# Reading a nanobody interface with a pentapeptide repeat protein

The target is a pentapeptide repeat protein from Nitrospirota, or possibly one domain of it. The binder is a 113-residue nanobody.

Target sequence: MENTKPPAIGLRISNDPMYRLLREGCIKEFNVKRAGGEAVDLTRCDLRGLDLRGLETDGLDFSECYFRQADLRGIDFRNAKLEGASINAAKISGAYFPIELSASEIELSLLHGTRMRYQPKP

Starting binder: QVQLQESGGGLVQAGGSLRLSCAASGNIDISYAMGWYRQAPGKEREFVAAILSDGSLVYADSVKGRFTISRDNAKNTVYLQMNSLKPEDTAVYYCASIFRGYWGQGTQVTVSS

Predicted starting complex, target first:
């Protein structure tokens, strides 16, 4: 059996001001501060239920994040890290995913909340 | 190999204008976030302006109302229109594909008092 498990690892409590901007729905301010050079660590963060539309994602690390029921429509994740993230019941129409994630991994996570695993490269 | 090439810099008097251009090679998709940064001698490189993937425009407070970033996808070129220039704007200006990490070689802008 696959060793992928539901998110059992505790979510990181983050005081990062950039993470708080996402929690508060301030996506444009987040993007502005990133363009200005503000550093951010989003790994293992709770993003469930958030409306993230408009987020600039290139270079961000969302490893092990929870996106359950988040609104991800139109977001381009192709140059972000999503290893171990879960997207159960998220809105994903128009989103792009990193090439390392197969359609099956994305579908399983969408439907069942599994953590998405990157495919090994040949 | 140069993938972003800035031009249009030079010497200008205070109050004057310059338009910088950033020509991208065909491998760089300027519809993603693009920006301008500058570095004065002895100082850290600082943010000037960005045009984000959704078309949103972002400016540093020090240049708001004076500088305008734009892009022309047909020419694969990003522009920085700089008006009401001040001696404090003197720097090497760099074009960047912000989140992809591509940088140009820079163009010198010198504003005399």

Numbering is sequential along each chain and follows no antibody scheme. The target site combines helical residues N31, V32, R34 and A35 with loop residues including E56, D58, D76 and N79.

All structures and outcomes here are computed, and none has been checked by experiment. Each trial makes one substitution in the parent, the best binder so far.

## Trial 1

Binder S53, in CDR2, hydrogen-bonds to target E56 through both backbone and side chain. Would S to I at position 53 help or hurt the interaction?

Prediction: Hurt. The variant has no reliable pose, and the parent stays. Isoleucine lacks the hydroxyl that probably helps hold the target's carboxylate.

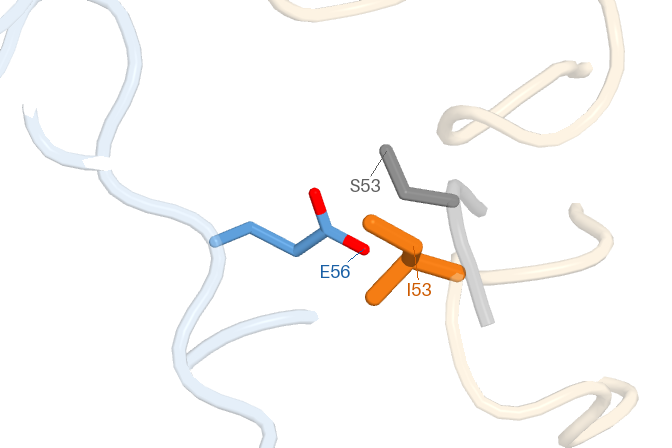
S to I at position 53 near target E56, with the old side chain gray, the new one orange and the target blue. The close-ups each come from a single predicted structure, whose polar contacts are dashed; the text goes by what most predictions agree on, which may be fewer bonds.

## Trial 2

Binder R100, in CDR3, lies against target D58 and forms a salt bridge with it. Does R to T at position 100 give the target a stronger partner?

Prediction: No, a weaker one. Its placement is uncertain, but short, neutral threonine cannot supply that charge pair.

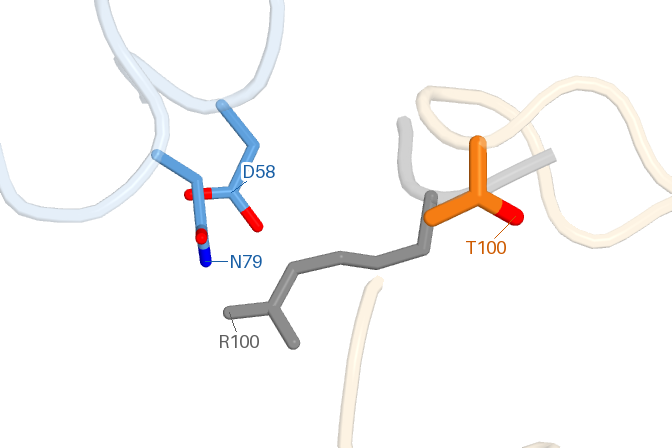
R to T at position 100, with target D58 and N79.

## Trial 3

Binder S53 offers its hydroxyl to target E56. Does S to L at position 53 raise binding?

Prediction: It doesn't; it lowers it. No dependable pose emerges. As with isoleucine, a hydrocarbon probably makes a poor neighbour for the acid.

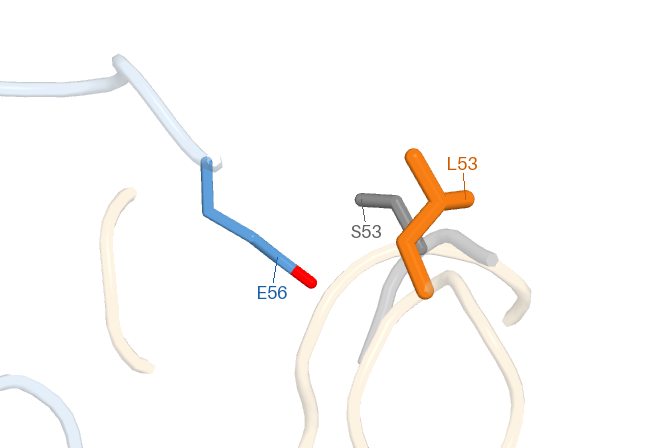
S to L at position 53, with target E56.

## Trial 4

Binder L52, in CDR2, rests against target N31 and E56. Does L to D at position 52 damage the interface?

Prediction: Yes, binding likely suffers badly. The pose is unresolved. Aspartate plausibly gives up nonpolar packing while repelling target E56.

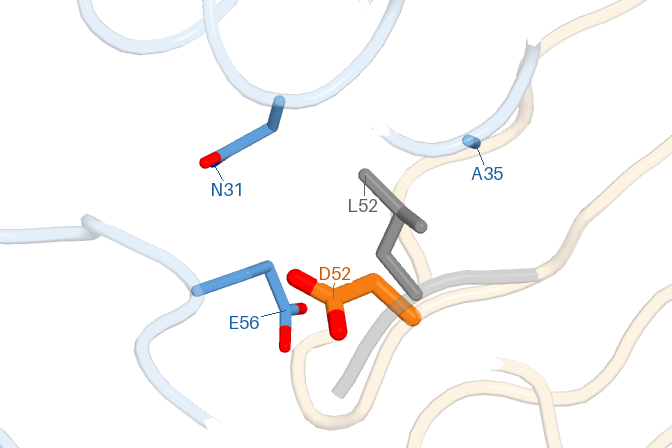
L to D at position 52, overlaid on the parent's pose, with target N31, A35 and E56.

## Trial 5

Binder S53 holds target E56 through hydrogen bonds. Would you expect S to T at position 53 to help the binder engage?

Prediction: No, engagement seems unaffected. Threonine keeps the backbone and side-chain bonds, supporting the idea that the hydroxyl matters. The parent keeps serine.

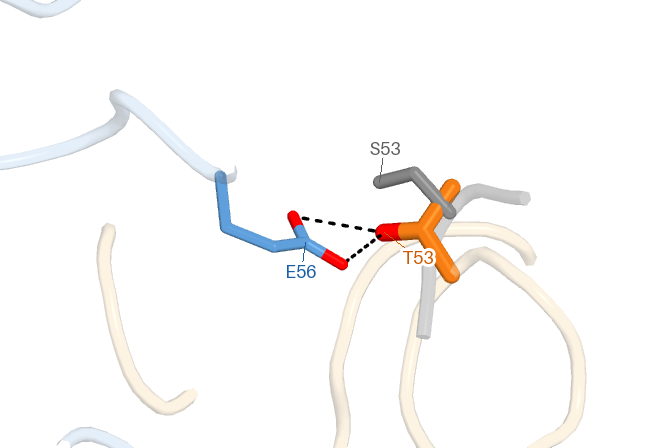
S to T at position 53, with target E56.

## Trial 6

Binder R100 pairs with the negative charge of target D58. Would R to Y at position 100 help or hurt?

Prediction: Hurt, by a wide margin. The variant cannot be placed with confidence. Tyrosine's bulk and hydroxyl apparently do not replace a flexible, positive side chain.

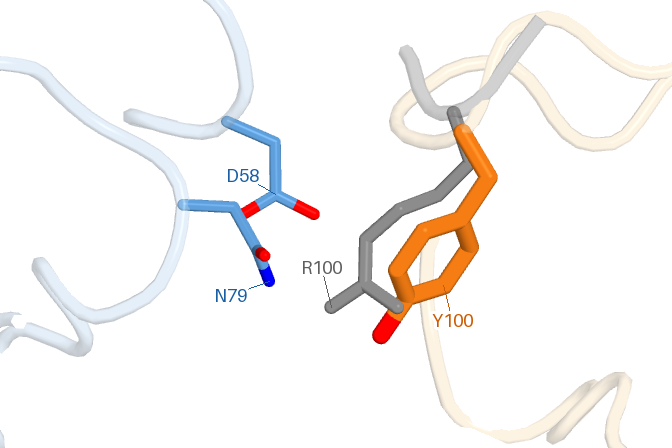
R to Y at position 100, overlaid on the parent's pose, with target D58 and N79.

## Trial 7

Binder S53 donates hydrogen bonds to target E56. Does S to Y at position 53 make a stronger partner than the parent?

Prediction: No, a weaker one, with no trustworthy pose. Tyrosine has a hydroxyl, but its ring probably carries that group too far out.

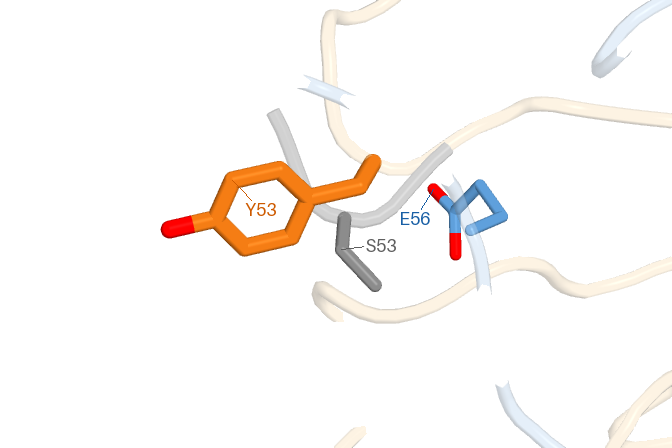
S to Y at position 53, with target E56.

## Trial 8

Binder V58, in CDR2, touches target V32. Can you say whether V to F at position 58 raises binding?

Prediction: It doesn't; binding is flat. Phenylalanine meets the same target residue, suggesting that extra nonpolar bulk adds little here. Valine stays.

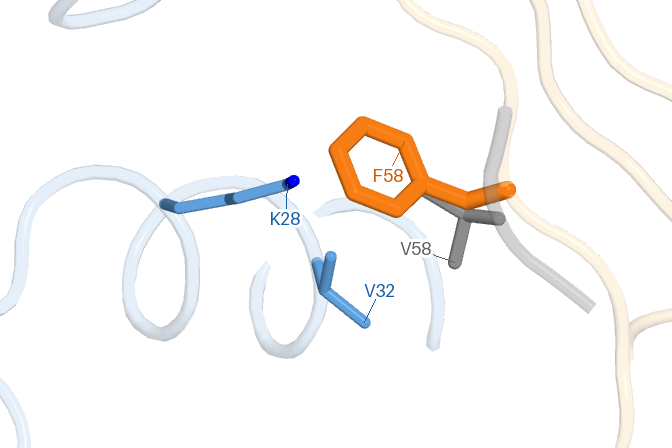
V to F at position 58, with target K28 and V32.

## Trial 9

Binder R100 forms a salt bridge with target D58. Does R to Q at position 100 harm the interface?

Prediction: Yes, binding likely suffers, and the pose is uncertain. Glutamine can donate hydrogen bonds but is neutral, so polarity alone seems insufficient.

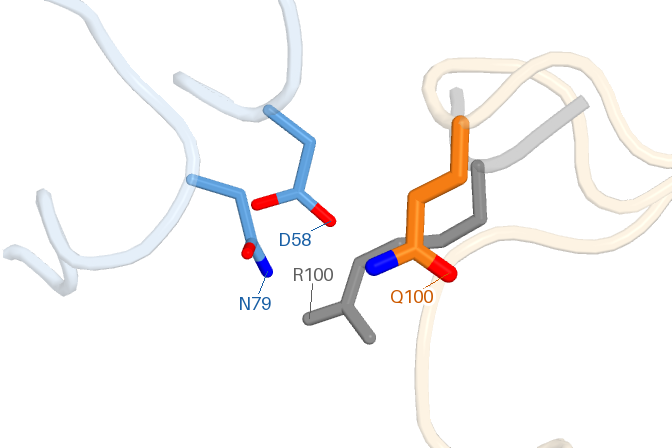
R to Q at position 100, with target D58 and N79.

## Trial 10

Binder F99, in CDR3, nestles against target R34, A35, E56 and D58. Should F to L at position 99 help engagement?

Prediction: No, it should hinder engagement severely. No reliable pose remains. Leucine is also hydrophobic, but may lack the broad, flat surface needed to span helix and loop.

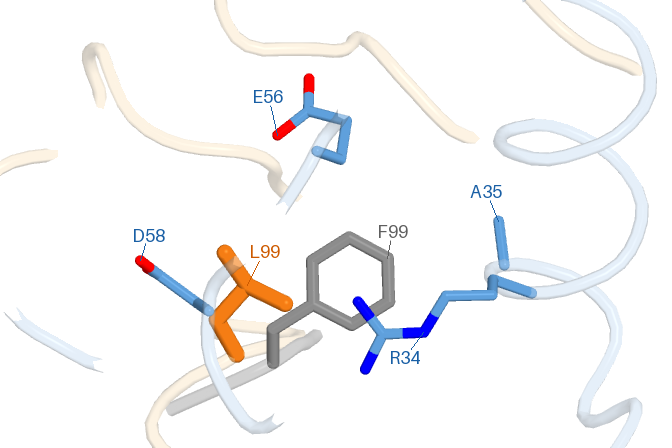
F to L at position 99, overlaid on the parent's pose, with target R34, A35, E56 and D58.

## Trial 11

Binder D54, in CDR2, sits near target E56, which is also negative. Would D to N at position 54 help or hurt?

Prediction: Help. The backbone of binder N54 hydrogen-bonds to target E56. Asparagine probably relieves repulsion while keeping a similar shape. This variant becomes the parent.

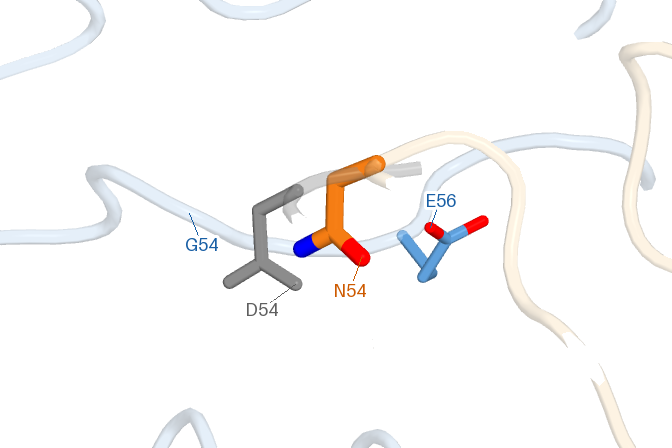
D to N at position 54, with target G54 and E56.

## Trial 12

In this parent, binder R100 bridges to target D58 and leans on target N79. Does R to S at position 100 give a stronger partner?

Prediction: No, a far weaker one, whose placement is unresolved. Serine lacks both the reach and the charge that this position appears to need.

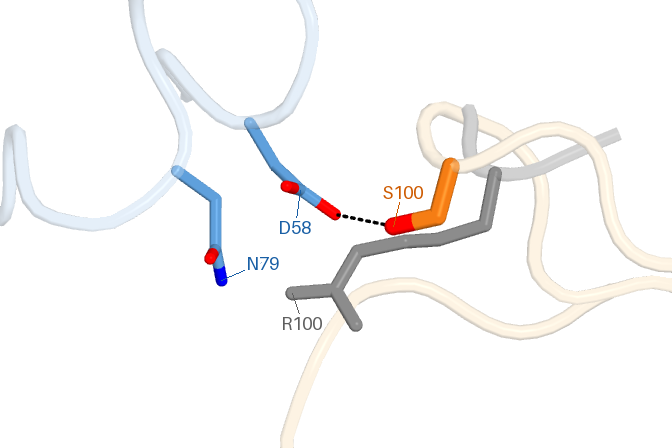
R to S at position 100, with target D58 and N79.

## Trial 13

Binder Y32, in CDR1, hydrogen-bonds to target R78 in the starting design but only grazes target D58 in this parent. Does Y to R at position 32 raise binding?

Prediction: It does. Binder R32 forms salt bridges with target D58 and D76 and lies against the latter. This charge pairing likely outweighs the lost contact between binder R100 and target N79. The variant becomes the parent.

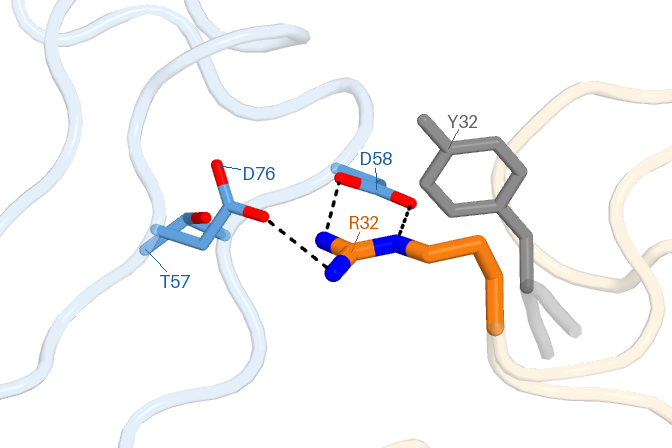
Y to R at position 32, with target T57, D58 and D76.

## Trial 14

Binder L52 now only brushes target N31, A35 and E56. Does L to M at position 52 damage the interface?

Prediction: No, it likely benefits binding. Methionine settles against target N31 and E56, perhaps because its unbranched chain follows the surface more closely. The substitution is carried forward.

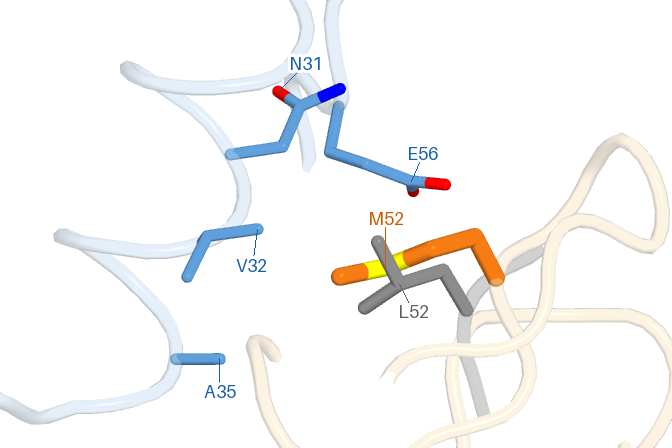
L to M at position 52, with target N31, V32, A35 and E56.

## Trial 15

Binder S53 still hydrogen-bonds to target E56. In the current parent, would you expect S to I at position 53 to help engagement?

Prediction: No, it should hinder it greatly. Isoleucine touches target E56 and keeps the backbone bond, but the side-chain bond disappears. Binder R100 loses its salt bridge to target D58 while gaining contact with target N79, and binder R32 nears the positive target R78. The disturbance thus seems to spread beyond CDR2.

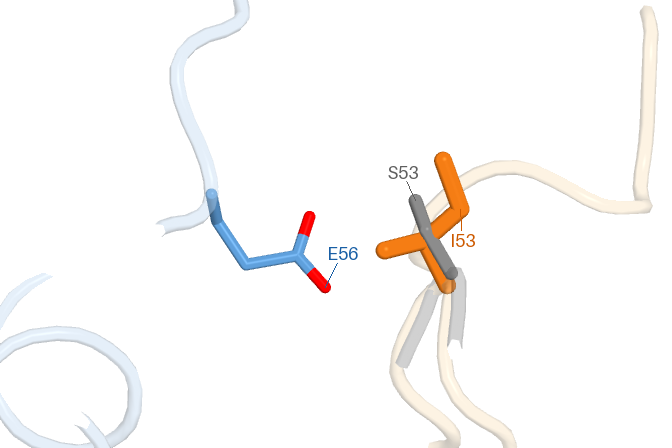
S to I at position 53, with target E56.

## Trial 16

Binder F99 spans target R34, A35, E56 and D58. Would F to D at position 99 help or hurt?

Prediction: Hurt, heavily, leaving no dependable pose. Aspartate removes the ring and probably brings negative charge close to the target's acids.

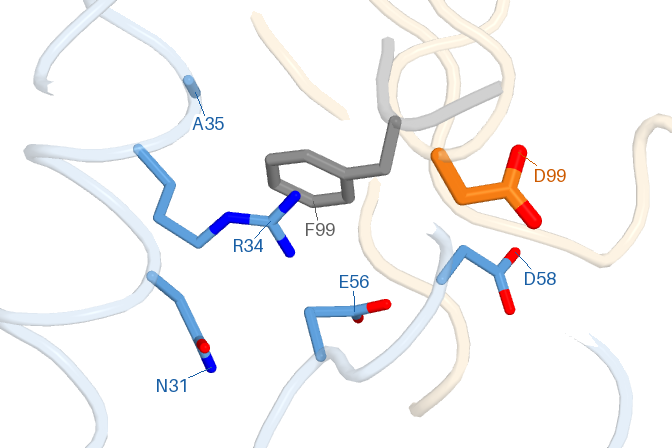
F to D at position 99, overlaid on the parent's pose, with target N31, R34, A35, E56 and D58.

## Trial 17

Binder N54 now makes only glancing contact with target E56. Does N to S at position 54 give a stronger partner?

Prediction: No, an equivalent one. Serine's contact is similarly faint, suggesting that the earlier gain here comes mainly from removing a negative charge. Asparagine stays.

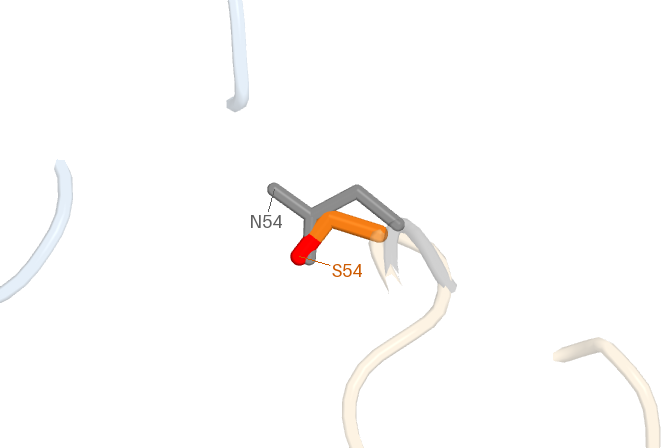
S replacing N at position 54, with no target residue near enough to draw.

## Trial 18

Binder S53 engages target E56 through its backbone and hydroxyl. Does S to R at position 53 raise binding?

Prediction: It doesn't; it lowers it sharply. Arginine keeps the backbone bond and forms a salt bridge with target D76, but the hydroxyl bond is gone. Binder R32 stops packing against target D76 and approaches target R78, while binder R100 loses its bridge to target D58. The new charge pair apparently costs more than it returns.

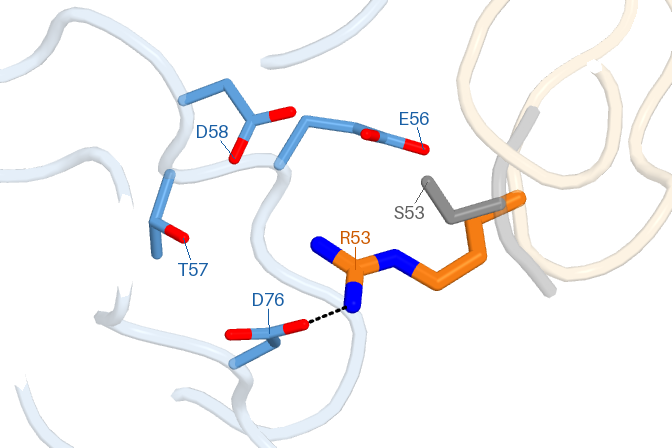
S to R at position 53, with target E56, T57, D58 and D76.

## The resulting design

The best design comes from trial 14 and carries Y to R at position 32, L to M at position 52 and D to N at position 54. Its interface is modelled with confidence, and its predicted binding is far better than the starting binder's.

Final binder: QVQLQESGGGLVQAGGSLRLSCAASGNIDISRAMGWYRQAPGKEREFVAAIMSNGSLVYADSVKGRFTISRDNAKNTVYLQMNSLKPEDTAVYYCASIFRGYWGQGTQVTVSS

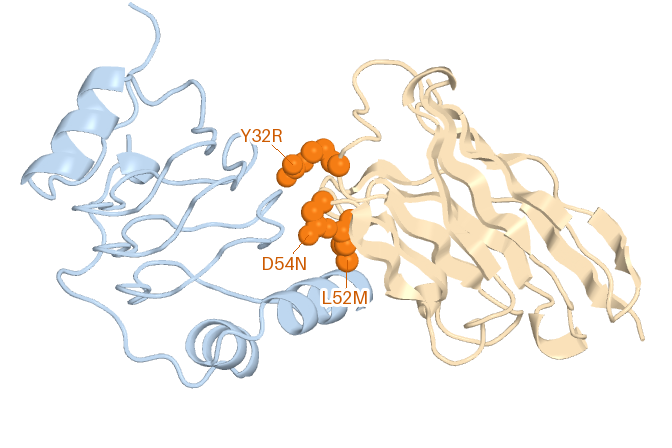
The final complex, with the target pale blue, the binder pale orange and the side chains that differ from the start as orange spheres.

## What this target wants from a binder

The predictions favor long, positive side chains facing the acidic loops: binder R32 against target D58 and D76, and binder R100 against target D58. They also favor a small hydroxyl side chain, serine or threonine, at binder position 53 to hold target E56.

For packing, they favor phenylalanine's ring at binder position 99 and flexible methionine at 52, while valine and phenylalanine serve about equally at 58. Binder Y37, F47 and I98 contact target A35, but their preferences are untested.

In the binder, the predictions argue against acidic residues at 52, 54 or 99, bulky residues at 53, a smaller side chain at 99 and neutral replacements at 100. Even on this acidic surface, added positive charge seems useful only where it preserves the existing hydrogen bonds and salt bridges.